# Designing a minibinder for a Synechocystis transposase domain protein

A phenylalanine sits in a helix near the C-terminal end of the target, an aromatic ring in a stretch rich in histidine, arginine and lysine. That target is the Transposase Synechocystis PCC 6803 domain-containing protein, and the sequence used here may be just one domain of it.

Target sequence: MGYSKDFKDKVIEIMTRDKMSVRKAAQHFNLCIQTIQNWKKSTRSKPISGRPMKISRDQILKDVEQYPDDYIRERADRFGVSTHAVFNALHAARISRKKRR

The starting design was a helical minibinder of 93 residues, which could not be placed on the target with confidence.

Starting sequence: SEAERQRRVDPADLAEDRRFLDYLERLVRRLEGAEELKRERLEAIEEARRRFEELGRRGATLGEFFRQHDRFVYASLEMSERYEAAKEEAARQ

Predicted complex (target, then binder):
């Protein structure tokens, strides 16, 4: 039996809001400590409410450096965003500079 | 995703592309100044629409579609840079 993404996100949100330790949260939500620690690892870099709707300038720059040959749709899939979110990030990062090779 | 690149373009791929082009057109139509460059961008979007629909009709591979889509996106970003430069130059006058 698994937990919904919404429930996981809510648990992490409450822990952050109320500054709960993992141990206290485990008692409060009746979950094992390792379960909560695993959830924190999976959400540590981004918003609690789910997949990001936007990507930052630094995220897209790093992605382009790491995967220089990937197409826009593949980057969008990697970040879990739409193709126009990737376009907006590229625009913001000024990747439209006259680099044509 | 190399296996994905060998697949044929399907209706969902075309629908995603249509949404992107519609979004880009709305963004460009809201721009002010540098009207010749704005017109050029709108024309490029219309040509891209025709090109991508044709790729869909021919049953192009997804890799071919993605490649043409990327080419258009980077050309569009270059046009956006030209637009910004033209706007800055006009502001100095």
């Amino acid at each position: 039996m698994g937990y919904s993404k919404d429930f996981k996100d809510k648990v992490i949100e409450i822990m952050t809001r109320d500054k709960m330790s993992v141990r206290k949260a485990a008692q409060h939500f009746n979950l094992c400590i390792q379960t909560i620690q695993n959830w924190k690892k999976s959400t540590r870099s981004k918003p609690i409410s789910g997949r990001p709707m936007k990507i930052s300038r630094d995220q897209i720059l790093k992605d382009v450096e790491q995967y220089p040959d990937d197409y826009i749709r593949e980057r969008a899939d990697r970040f879990g965003v739409s193709t126009h979110a990737v376009f907006n990030a590229l625009h913001a990062a000024r990747i439209s500079r006259k680099k044509r090779r | 995703s190399e296996a994905e690149r060998q697949r044929r373009v399907d209706p969902a791929d075309l629908a995603e592309d249509r949404r992107f082009l519609d979004y880009l057109e709305r963004l460009v139509r809201r721009l002010e100044g540098a009207e010749e460059l704005k017109r050029e961008r709108l024309e490029a979007i219309e040509e891209a629409r025709r090109r991508f629909e044709e790729l869909g009709r021919r049953g192009a591979t997804l890799g071919e579609f993605f490649r043409q889509h990327d080419r258009f996106v980077y050309a569009s970003l270059e046009m956006s840079e030209r637009y910004e430069a033209a706007k800055e130059e006009a502001a100095r006058q």

The complexes described here were modeled, and every binding outcome is a prediction drawn from them, not a measurement. A script chose the substitutions, and each trial was made on and compared with the best design so far, called the parent sequence. Substituted residues always belong to the binder.

Trial 1. Phenylalanine in place of Arg67, in helix 4, left predicted binding about the same. Neither version had a reliable position on the target, so there were no contacts to interpret. The starting design remained the parent sequence.

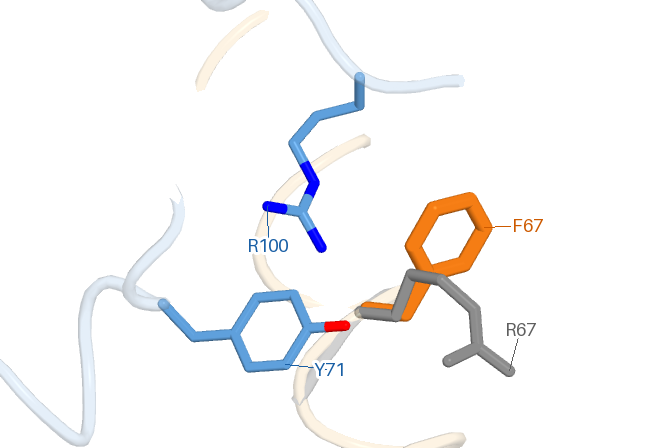
Phenylalanine (orange) in place of Arg67 (gray), with target Tyr71 and Arg100 in blue and the old binder overlaid on the new pose. The close-ups each come from a single predicted structure, whose polar contacts are dashed; the description keeps to bonds found in a majority of the models.

Trial 2. Alanine in place of Tyr74, also in helix 4, had a negative predicted effect and was dropped. A large aromatic side chain shrank to a methyl group, but with both complexes uncertain, the loss could not be traced to any contact.

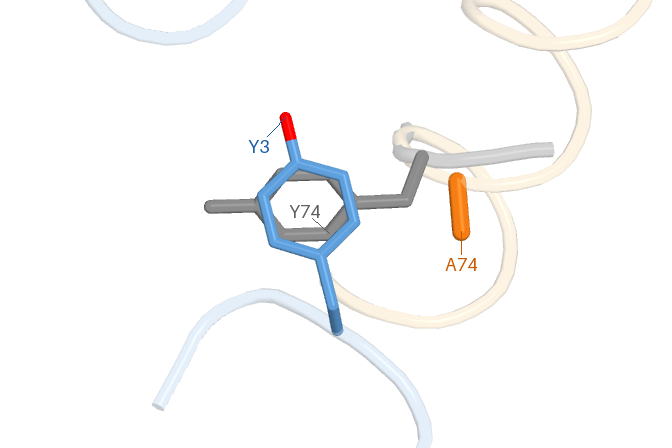
Alanine in place of Tyr74, shown with target Tyr3.

Trial 3. With leucine in place of His69, in helix 4, predicted binding was far stronger. The binder now took up a well-defined position, with Leu69 resting against target Thr83. A fully nonpolar side chain probably tolerated burial there better than the polar histidine ring. This variant became the parent sequence.

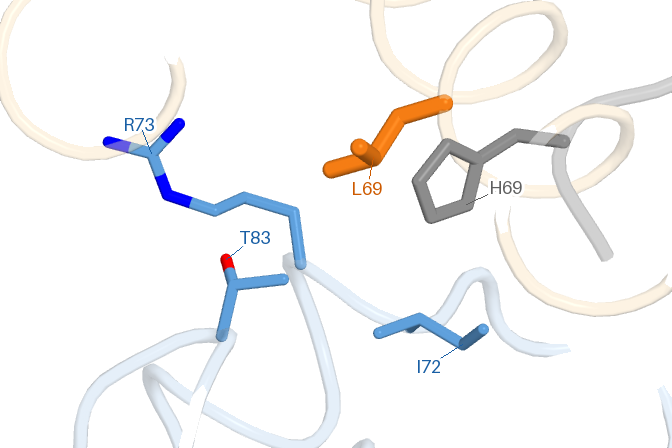
Leucine in place of His69, with target Ile72, Arg73 and Thr83.

Trial 4. Asparagine in place of Asp17 (helix 2) and aspartate in place of Phe66 (helix 4) were together predicted to be helpful, and both were kept. Asp17 had formed a salt bridge with target Arg73 and a hydrogen bond to target Thr83, whereas Asn17 had no lasting contact. Phe66 had lain against target Tyr71, Arg73 and Glu74; Asp66 left the glutamate but took over the salt bridge to Arg73. As the binder shifted, its Leu62 met target Arg73, its Leu69 moved from target Thr83 to Ile72, and its Asp70 paired with target Lys98. Binder Asp13 and Glu16 lost contacts with target Arg73 and Ser82, respectively. Relocating the negative charge may have seated helix 4 better, but neither substitution was tested alone.

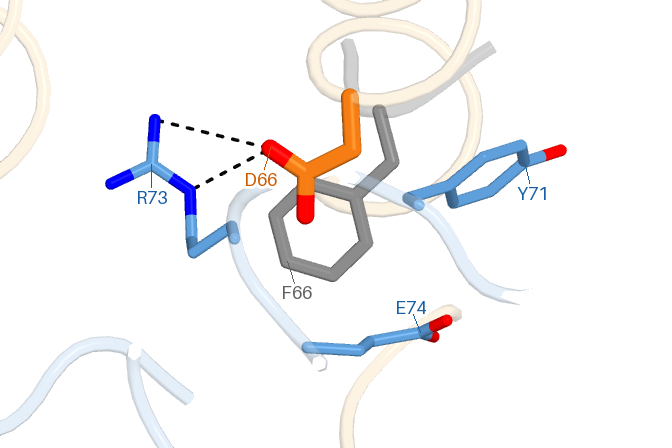
Aspartate in place of Phe66, with target Tyr71, Arg73 and Glu74.

Trial 5. Serine in place of Tyr74 made predicted binding far weaker and was rejected. The tyrosine had stretched along the target loop of Ser96, Arg97 and Lys98, while the serine variant could not be reliably positioned. Serine retains a hydroxyl but presumably lacked the reach and broad surface needed to cover that loop.

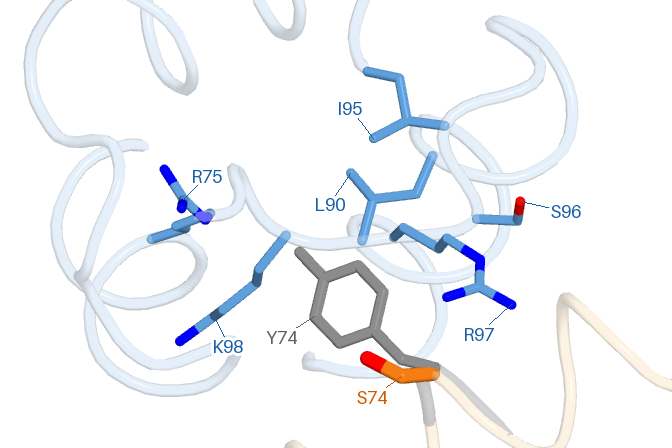
Serine in place of Tyr74, overlaid on the earlier pose, with target residues including Ser96, Arg97 and Lys98.

Trial 6. The predicted effect of isoleucine in place of Arg5, in helix 1, was strongly negative. Arginine had leaned on target Tyr71 and formed a salt bridge with target Glu74. Isoleucine, shorter and unable to pair with a carboxylate, held no consistent contact, and the binder moved. Arg5 stayed.

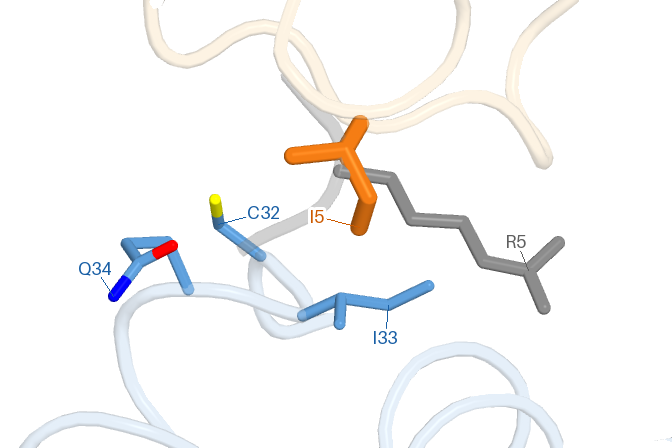
Isoleucine in place of Arg5, in the new pose, with target Cys32, Ile33 and Gln34.

Trial 7. Leucine in place of Lys87, late in helix 4, was predicted to be harmful and was discarded. The binder shifted, yet neither side chain consistently touched the target, so the contacts did not explain the result.

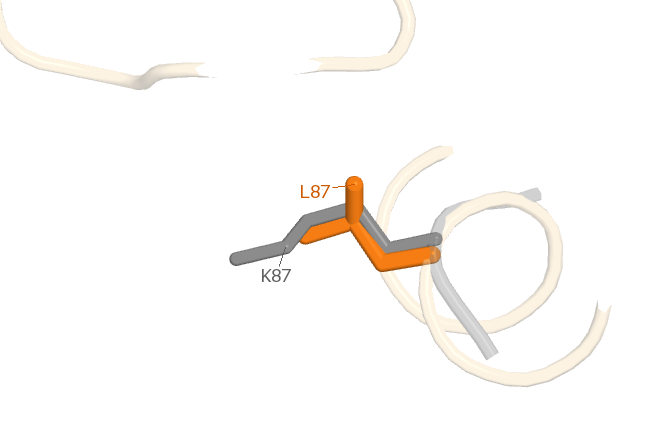
Leucine in place of Lys87, with no target residue near enough to draw.

Trial 8. Asparagine in place of Arg5 gave much weaker predicted binding, leaving the parent sequence unchanged. The contacts from this position to target Tyr71 and Glu74 disappeared, and the pose changed. Polarity alone was apparently not enough, perhaps because asparagine is uncharged and too short to reach the glutamate.

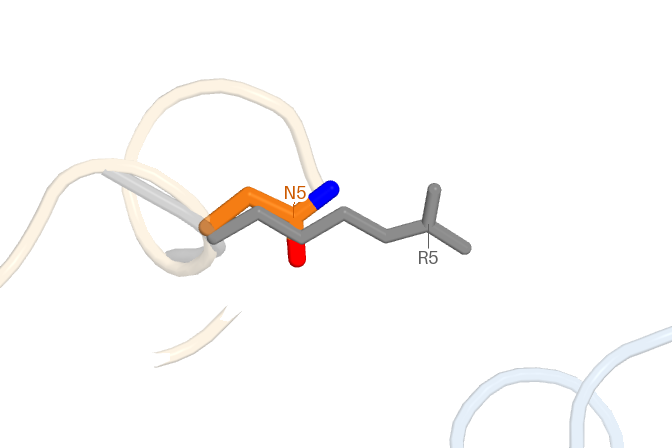
Asparagine in place of Arg5, with no target residue in range.

Trial 9. Proline in place of Leu62, early in helix 4, was predicted to be very harmful and was not kept. Leucine's contact with target Arg73 vanished, and as the binder moved, its Arg5 lost target Tyr71 and Glu74, while its Asp66 also left Tyr71. New contacts from binder Leu69 to target Thr83 and binder Tyr74 to target Ile72 did not compensate. Besides removing leucine's bulk, proline may have strained the local backbone.

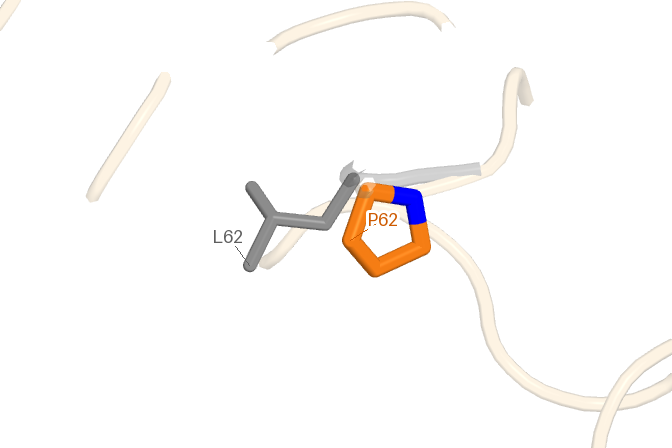
Proline in place of Leu62, with no target residue close enough to show.

Trial 10. Methionine in place of Ser80, in helix 4, had a positive predicted effect and entered the parent sequence. Serine had hydrogen-bonded to target His91; methionine lay against that residue instead. The binder shifted, and its Glu81 lost a hydrogen bond to target Ser96. Covering the histidine with a flexible, nonpolar side chain seems to have been worth more than these polar bonds, for which water competes.

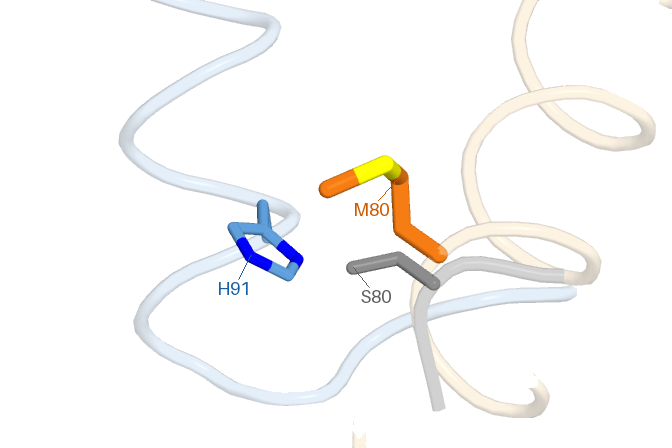
Methionine in place of Ser80, beside target His91.

Trial 11. Predicted binding was weaker with aspartate in place of Tyr74, so the tyrosine stayed. Aspartate still touched target Arg97 and added a hydrogen bond to its backbone, but gave up target Ser96 and Lys98. Even beside this positively charged loop, an acid apparently could not replace the ring's coverage.

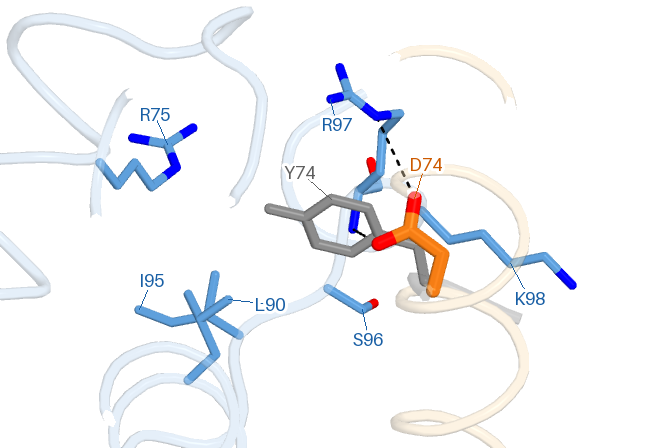
Aspartate in place of Tyr74, with target residues including Ser96, Arg97 and Lys98.

Trial 12. Glutamine in place of Tyr23, in helix 2, made predicted binding stronger and was carried forward. Tyrosine had touched target His84 and Asn88, hydrogen-bonding to the latter, while glutamine kept only His84. A slimmer side chain may have fitted more easily, but the contacts alone did not account for the gain.

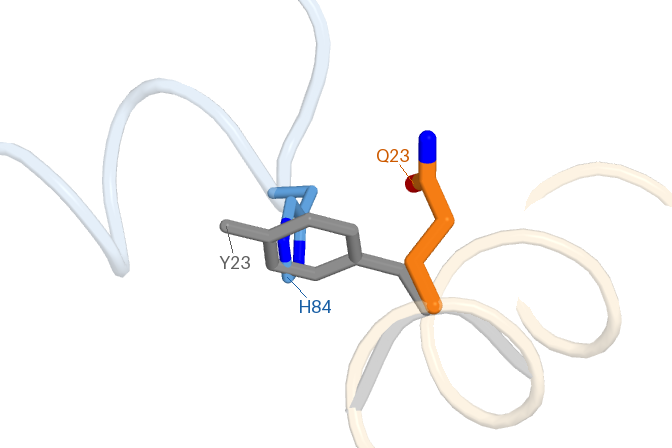
Glutamine in place of Tyr23, beside target His84.

Trial 13. Tyrosine in place of Leu77, in helix 4, had a large negative predicted effect and was rejected. Leucine had nestled among target Phe87, Leu90, His91 and Ser96; with tyrosine, no dependable binding arrangement emerged. This largely nonpolar pocket probably could not accommodate a bigger, rigid ring tipped with a hydroxyl.

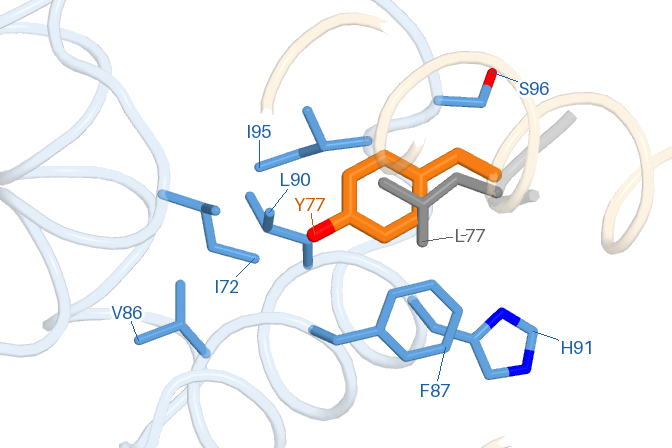
Tyrosine in place of Leu77, overlaid on the earlier pose, with target residues including Phe87, Leu90 and His91.

Trial 14. Lysine in place of Leu77 and glutamine in place of Glu81, both in helix 4, left predicted binding far weaker, and neither was kept. The binder's placement became uncertain. Lysine would bring a charge into leucine's pocket, and glutamine could not preserve the salt bridge from binder Glu81 to target Arg94. Either or both could have been responsible.

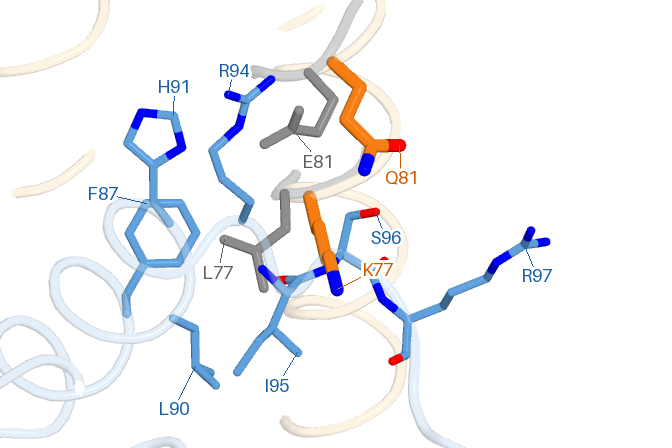
Lysine in place of Leu77 and glutamine in place of Glu81, overlaid on the earlier pose, with target residues including Phe87, Leu90 and Arg94.

Trial 15. Histidine in place of Arg5 was predicted to be harmless but brought no clear gain, so the parent sequence stood. By now arginine formed salt bridges with target Asp70 and Glu74 and touched target Tyr71. Histidine hydrogen-bonded to target Glu74, and binder Glu16 gained a hydrogen bond to the backbone of target Thr83. Keeping hold of the glutamate may be what separated histidine from isoleucine and asparagine, although those were tried on an earlier parent sequence.

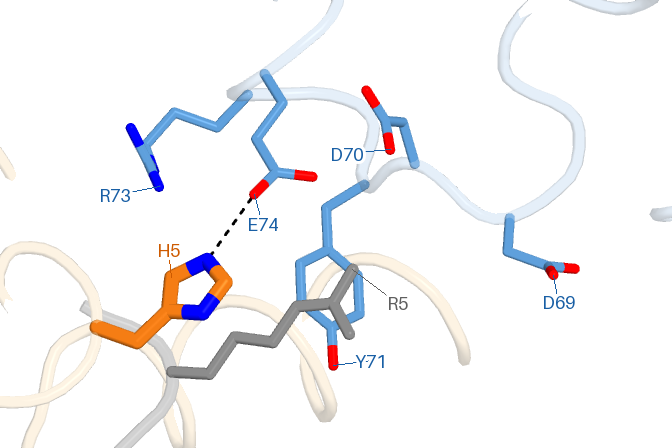
Histidine in place of Arg5, with target residues including Asp70, Tyr71 and Glu74.

Trial 16. Glutamate in place of Ala3, in helix 1, had a roughly neutral predicted effect and was not adopted. Neither residue made lasting contact with the target, so the added charge probably faced solvent.

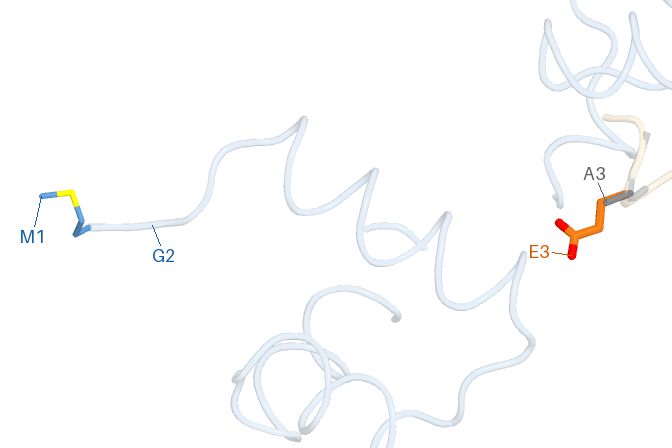
Glutamate in place of Ala3, with target Met1 and Gly2.

Trial 17. Arginine in place of Val73, in helix 4, was predicted to be severely harmful, and valine was retained. It had sat against target Ile72 and Phe87, whereas the arginine variant had no trustworthy placement. A long, charged side chain likely suited neither the space nor these hydrophobic neighbors.

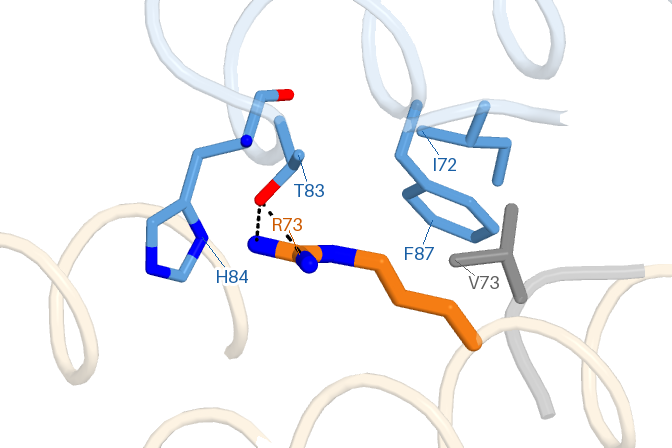
Arginine in place of Val73, with target Ile72, Thr83, His84 and Phe87.

Trial 18. Threonine in place of Ala12, in helix 2, left predicted binding essentially unchanged. Neither side chain engaged the target persistently, consistent with a position outside the interface, and the parent sequence kept its alanine.

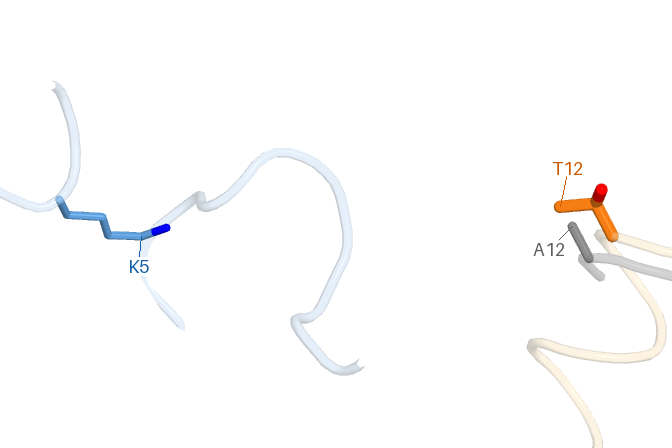
Threonine in place of Ala12, with target Lys5.

The best design overall came from trial 12, and its predicted binding was far stronger than the starting design's. It carried leucine in place of His69, asparagine in place of Asp17, aspartate in place of Phe66, methionine in place of Ser80 and glutamine in place of Tyr23, and its interface was modeled with confidence.

Final sequence: SEAERQRRVDPADLAENRRFLDQLERLVRRLEGAEELKRERLEAIEEARRRFEELGRRGATLGEFDRQLDRFVYASLEMMERYEAAKEEAARQ

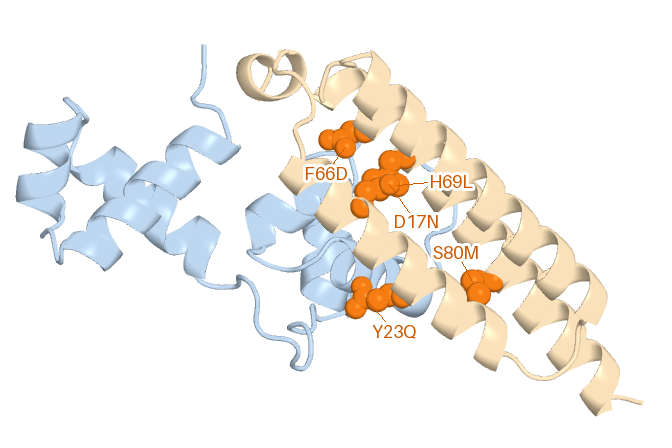
The final complex, with the target in pale blue, the binder in pale orange and the side chains that differ from the start as orange spheres.

For this target, the predictions favored a binder helix with a nonpolar center and charged flanks. At the center, binder Leu69, Val73 and Leu77 covered target Ile72, Phe87 and Leu90, while binder Met80 lay against target His91. From helix 2, binder Phe20 and Leu24 added further contact with target Phe87, and glutamine was preferred to tyrosine at binder position 23, beside target His84.

On the flanks, the favored design matched acids to the target's basic residues: binder Asp66, Asp70 and Glu81 paired with target Arg73, Lys98 and Arg94, respectively. The predictions also favored tyrosine's broad ring at binder position 74, along the target loop from Ser96 to Lys98, and a side chain at binder position 5 able to bond with target Glu74, either arginine or histidine.

The binder changes that the predictions argued against were bulky polar or charged residues at positions 73 and 77, small residues at 74, isoleucine or asparagine at 5, proline at 62 and, for reasons the contacts did not reveal, leucine at 87.